Q: The target is a bacterial four helix bundle protein.

Target sequence: MPHAFDKLEVWKRSFNLTLRIYLEFEKYPIYALREQILRSSLSIPSNIAEGAERSSNKDFIRFLHIAKGSSAELRTQLMLVEKLNNHSSKTVTEMIKELNEISSMLHGLIERLKQQL

Starting nanobody sequence: QVQLVESGGGLVQPGGRLRLSCAASGFNSSMIMAQWYRQSPGTERELVAAILVEYGFTDYGDSVKGRFTISRDNAKTTVYLEMNSLKPEDTATYYCSAVISFRIYWGRGTQVTVSS

Predicted structure:
Amino acid sequence: MPHAFDKLEVWKRSFNLTLRIYLEFEKYPIYALREQILRSSLSIPSNIAEGAERSSNKDFIRFLHIAKGSSAELRTQLMLVEKLNNHSSKTVTEMIKELNEISSMLHGLIERLKQQL
Amino acid sequence: QVQLVESGGGLVQPGGRLRLSCAASGFNSSMIMAQWYRQSPGTERELVAAILVEYGFTDYGDSVKGRFTISRDNAKTTVYLEMNSLKPEDTATYYCSAVISFRIYWGRGTQVTVSS
Repeated sequence: MPHAFDKLEVWKRSFNLTLRIYLEFEKYPIYALREQILRSSLSIPSNIAEGAERSSNKDFIRFLHIAKGSSAELRTQLMLVEKLNNHSSKTVTEMIKELNEISSMLHGLIERLKQQL
Repeated sequence: QVQLVESGGGLVQPGGRLRLSCAASGFNSSMIMAQWYRQSPGTERELVAAILVEYGFTDYGDSVKGRFTISRDNAKTTVYLEMNSLKPEDTATYYCSAVISFRIYWGRGTQVTVSS
């Protein structure tokens, strides 16, 4: 059985990352990229929460895969922000590191749930 | 058109209690995330508490865990902050914030002062 603390921790970290992204990018001048970043960021904690409310581990795994896909999408979008700025900011670099950790946590959770099918 | 209005701030003694309210209006969609921030003069804004409104999942800043509780009403248009065991360090302007339709909105803030 996945430990309740484990799924809550990945949710908390993704939720906090989403807040940081909304604050950082709310006035980002490239509209189309901003919209994608905001959408991808919100998708991560939303899908973790949706999956956690499902009654089966099989459904939970499906939503966790969606969350993991959104984390990869967001990571790419943040890397594009760095390329467009011709430098890495400390804030964006920290966000990318946090995304990598969240993705690893999602992977581990998925694998643990698969062992319990 | 979206409006967030905080209320419930004031002066209270250490160890006291306050309940802040944030009434949200002017939108047809749903409030997805809501949070309370606070800021003292000369400091950066600090996340106090957050809630994923539909599911009720919450998170708290380390300095307020176990003392503060974020919640919402049944209509999911008002967000609360129950503040217990207040300390002088909790003195700040408290701001309600909400994510609605992929935008983040802010209230004007309400002052909380904890002083003997």

A: All structures and binding changes here are computed predictions, not lab measurements.

Q: With each chain numbered sequentially, the first trial swaps the binder's F to L at position 102 and I to W at position 104. Does predicted binding drop?

A: Yes, it drops sharply. In the binder's CDR3 loop, F102 rests against target R39 and I104 against target E26, whereas the variant has no reliable placement on the target. Either the lost aromatic ring or the added bulk could be responsible. The starting design remains the reference, meaning the best so far, on which each trial builds.

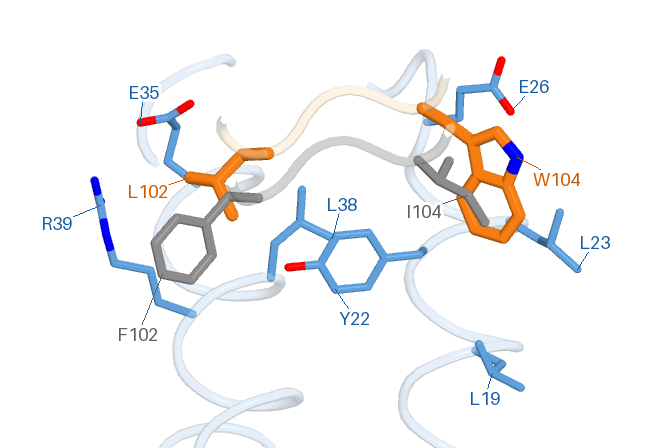
F to L at position 102 and I to W at position 104 near target E26 and R39, with old side chains gray, new ones orange and target residues blue. Each close-up shows one of several predicted models, with close polar atoms joined by dashes; a bond that most other predictions lack is treated as absent in the text.

Q: Does E to K at position 54 gain or lose predicted affinity?

A: It gains affinity, and the variant becomes the reference. In CDR2, binder E54 has no stable contact with the target, while K54 just grazes target E50. Replacing a negative charge with a positive one near that glutamate probably helps even without a close pairing.

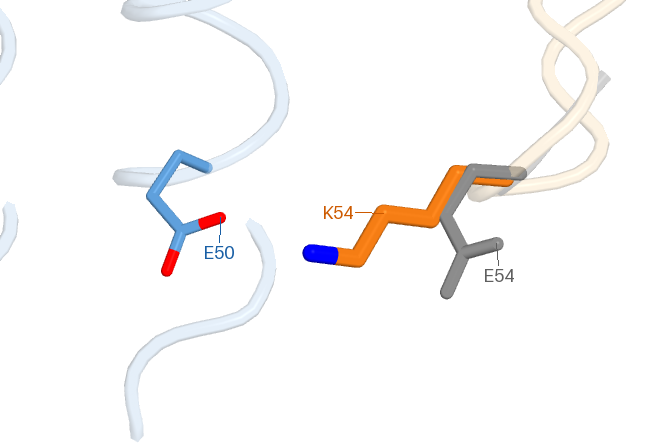
E to K at position 54, with target E50.

Q: Where does V to L at position 99 land relative to the reference?

A: Below it in predicted binding, so valine stays. Both side chains lean on target Y22. The variant adds a salt bridge from binder K54 to target E50 and packing from binder F102 to target L42, so the contacts don't explain the decline. Leucine may simply fit the space less well.

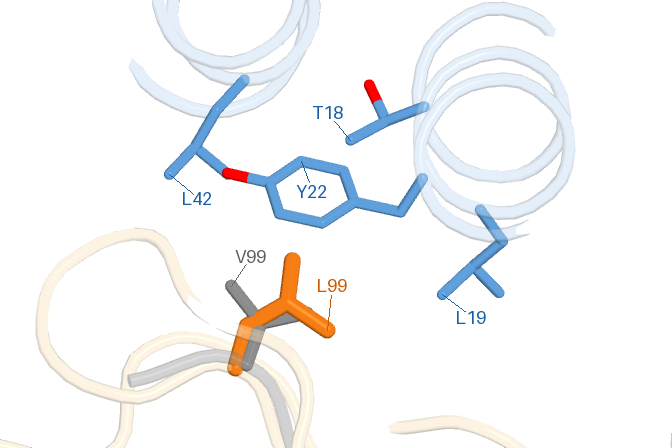
V to L at position 99, with target T18, L19, Y22 and L42.

Q: Does I to L at position 51 weaken modelled binding?

A: Yes, greatly, and the swap is dropped. Binder I51 only brushes target F15, yet with leucine no convincing complex emerges. So light a contact hardly accounts for that. The different branching might disturb how CDR2 sits in this design.

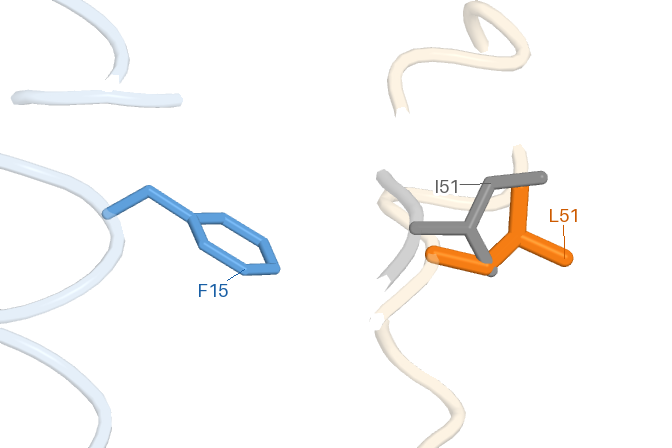
I to L at position 51, beside target F15.

Q: Would L to P at position 52 make the binder worse or better?

A: Much worse, the prediction says, so leucine is kept. Binder L52 lies against target W11 and F15, two aromatic residues on one helix face, and the proline variant finds no dependable binding position. Proline has less reach and restricts the backbone, and either effect could spoil this hydrophobic fit.

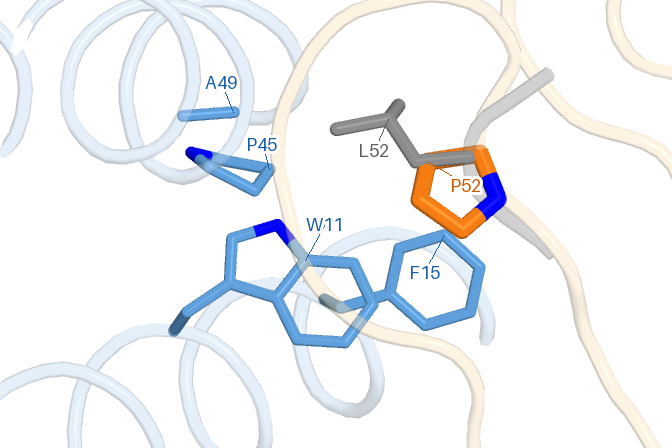
L to P at position 52, laid onto the earlier design's pose, with target W11 and F15.

Q: Is A to F at position 50, together with L to W at position 52, a predicted improvement?

A: No, a large step backward, and neither is kept. Binder A50 and L52 both meet target F15, and L52 also meets target W11. With two large rings in their place, the binding arrangement becomes uncertain. Crowding is plausible, though neither swap can be blamed individually.

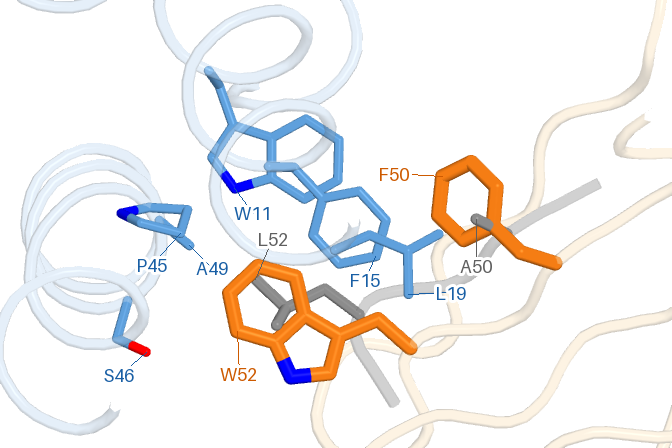
A to F at position 50 and L to W at position 52, with target W11, F15 and L19.

Q: Judge Y to N at position 55 with I to K at position 104: does predicted binding drop?

A: Yes, steeply, and the reference stands. Binder Y55 packs against target A49 and E50 and hydrogen bonds to the latter, while binder I104 lies against target L23 and E26. The variant cannot be placed reliably. Asparagine offers less surface and lysine brings charge beside a hydrophobic residue, so either might hurt.

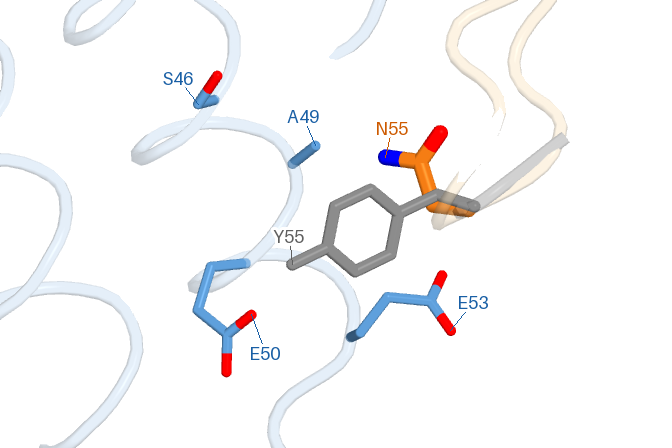
Y to N at position 55, laid onto the earlier design's pose, with target A49 and E50.

Q: Does K to M at position 54 gain or lose affinity?

A: It loses a great deal of predicted affinity, so lysine stays. Binder K54 sits at the edge of target E50, and methionine leaves no well-defined complex. Since both glutamate and the long but neutral methionine fare worse than lysine, positive charge is probably what helps here.

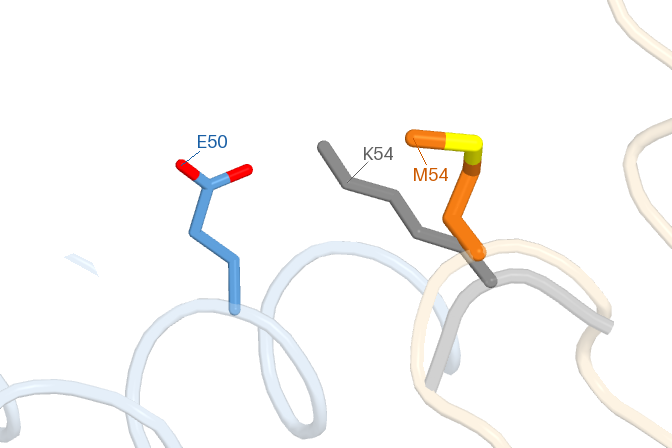
K to M at position 54, with target E50.

Q: Where does T to I at position 58, plus D to E at position 59, land?

A: Far below the reference in the predictions, and both are discarded. Binder T58 skims target W11 and K12, while binder D59 forms a salt bridge with target K12 and a hydrogen bond to target N16. The variant has no trustworthy placement. Glutamate's extra length may upset that polar geometry, but the loss of threonine's hydroxyl could also matter.

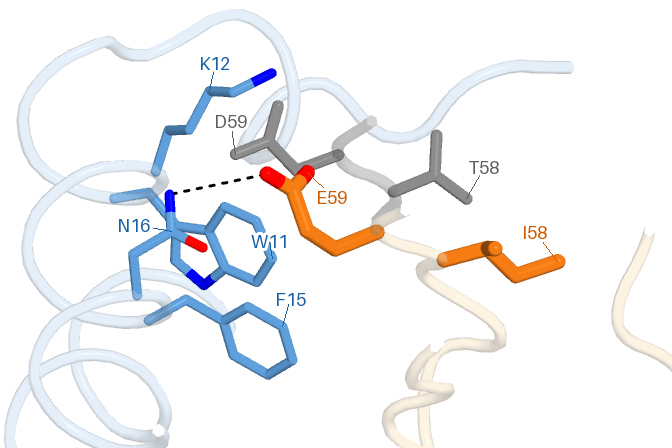
T to I at position 58 and D to E at position 59, with target W11, K12 and N16.

Q: Does L to I at position 52, with F to V at position 57, weaken predicted binding?

A: Yes, severely, so the reference is unchanged. Binder L52 covers target W11 and F15, and binder F57 contacts target W11, A49 and A52. Both replacements are hydrophobic, yet no clear complex results. Both also branch next to the backbone, which suggests a problem of shape at one position or both.

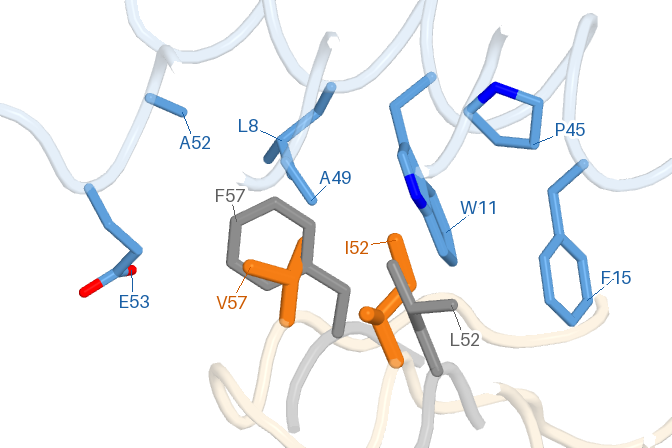
L to I at position 52 and F to V at position 57, with target W11, F15, A49 and A52.

Q: Would F to G at position 57 make binding worse or better?

A: Far better, as modelled, and this becomes the reference. The ring's packing against target W11, A49 and A52 gives way to glancing contacts with target H3, F5, D6 and W11. Binder Y55 gains a backbone hydrogen bond to target H3 and packing against target F5. Binder M33 trades target L42 for Y22, and binder D59 loses its salt bridge to target K12. Removing the side chain, or freeing the backbone, seems to let the wider interface settle differently.

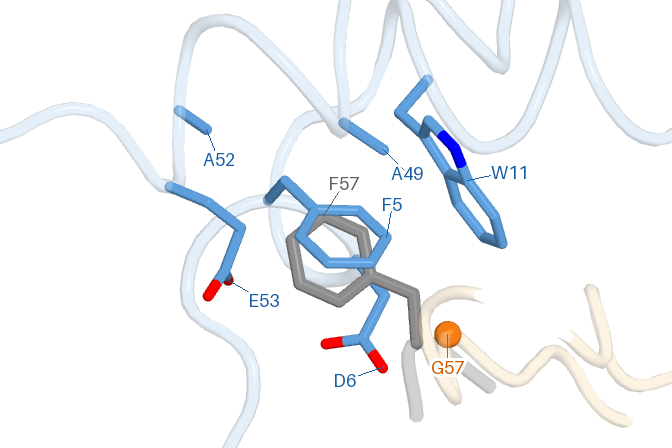
F to G at position 57, with target F5, D6, W11, A49 and A52.

Q: Is I to T at position 104 predicted to improve on the reference?

A: No, it is a big step backward, and isoleucine stays. Binder I104 nestles against target L23 and E26, while the threonine variant has no reliable bound arrangement. Threonine is smaller and more polar, so this single swap suggests that the site needs isoleucine's hydrophobic surface.

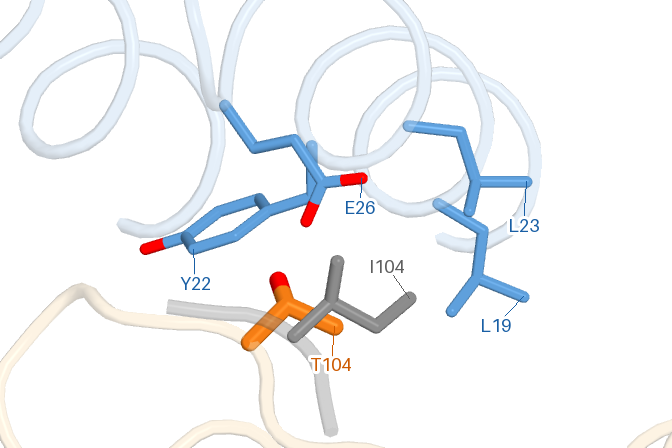
I to T at position 104, with target L19, Y22, L23 and E26.

Q: Judge N to T at position 28: does predicted binding drop?

A: No, it holds steady, and the swap is not carried forward. Neither residue at this CDR1 position makes a lasting contact with the target, which probably explains the indifference.

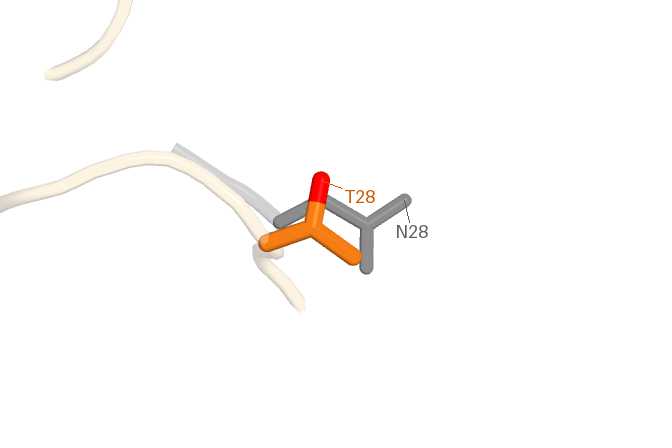
N to T at position 28, with no target residue close enough to be drawn.

Q: Does F to D at position 102 gain or lose affinity?

A: Neither; predicted affinity is about conserved, and the reference stays. Binder F102 lies against target E35, L38 and R39 and makes a backbone hydrogen bond to target R34. Aspartate keeps that bond, gives up the packing and sits near the like charge of target E35. Binder D59 also loses its hydrogen bond to target N16. The ring appears dispensable in this design, though the contacts don't show what offsets these losses.

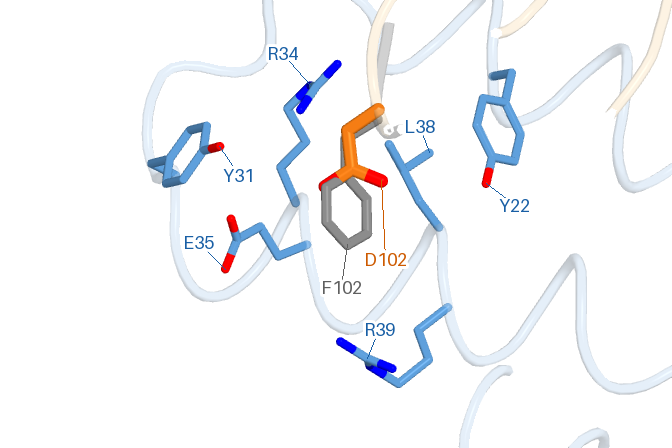
F to D at position 102, with target R34, E35, L38 and R39.

Q: Where does G to N at position 56, combined with F to D at position 102, land?

A: Above the reference in predicted binding, so both swaps are carried forward. Binder N56, like the glycine, only skims target H3 and D6. Binder D102 adds a salt bridge to its backbone bond with target R34, though it remains near target E35. Binder L52 picks up target P45, and binder D59 again loses its bond to target N16. Since aspartate alone changes little, asparagine seems to contribute, perhaps by reshaping CDR2, but whether it would help without aspartate is unknown.

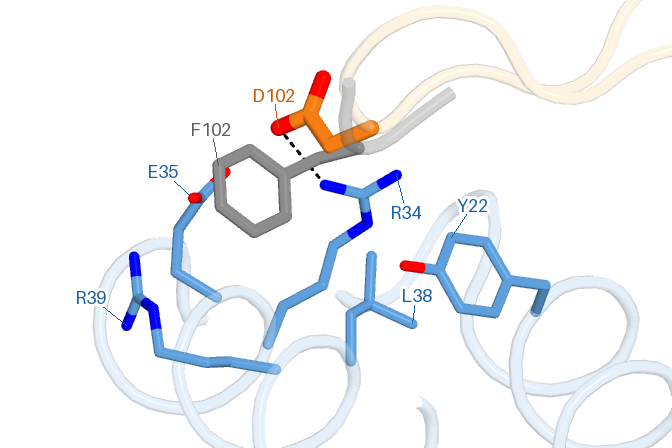
F to D at position 102, with target Y22, R34, E35, L38 and R39.

Q: On this reference, does I to L at position 51 weaken binding?

A: No, predicted binding looks unaffected, and isoleucine is retained. Either residue just brushes target F15, although binder L52 loses its contact with target P45. The same swap is very damaging in the earlier design, so its cost apparently depends on the intervening changes.

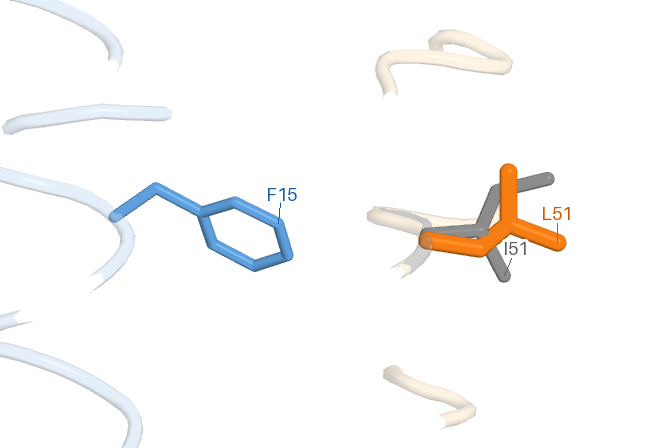
I to L at position 51, with target F15.

Q: Which design is best overall?

A: The one carrying E to K at position 54, G to N at position 56, F to G at position 57 and F to D at position 102. It is predicted to bind far better than the start, with a confidently modelled interface.

Final sequence: QVQLVESGGGLVQPGGRLRLSCAASGFNSSMIMAQWYRQSPGTERELVAAILVKYNGTDYGDSVKGRFTISRDNAKTTVYLEMNSLKPEDTATYYCSAVISDRIYWGRGTQVTVSS

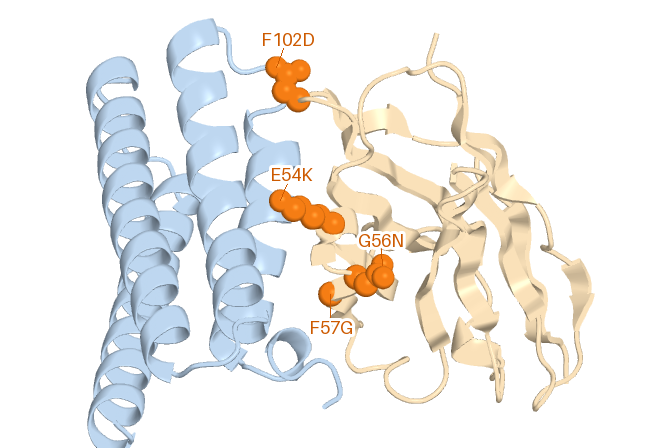
The whole final complex, with the target pale blue, the binder pale orange and side chains that differ from the start as orange spheres.

Q: What does this target want from a binder?

A: The predictions favor closely fitted hydrophobic side chains along its helices. Binder A50 and L52 cover target F15, with L52 also on W11; binder V99 meets target Y22; and binder I104 meets target L23 and E26. Binder Y55 supplies both a ring for packing and a hydrogen bond to target E50. Binder I32, M33 and W106 extend the hydrophobic surface, though no trial tests them.

Around that patch, they favor lysine at binder position 54 near target E50, glycine at binder position 57, and binder N56 together with D102, which pairs with target R34. They disfavor leucine at binder position 99, threonine at 104, proline at 52, and glutamate or methionine at 54. Paired swaps also caution against enlarging binder positions 50 and 52 together, or replacing binder T58 and D59 with isoleucine and glutamate.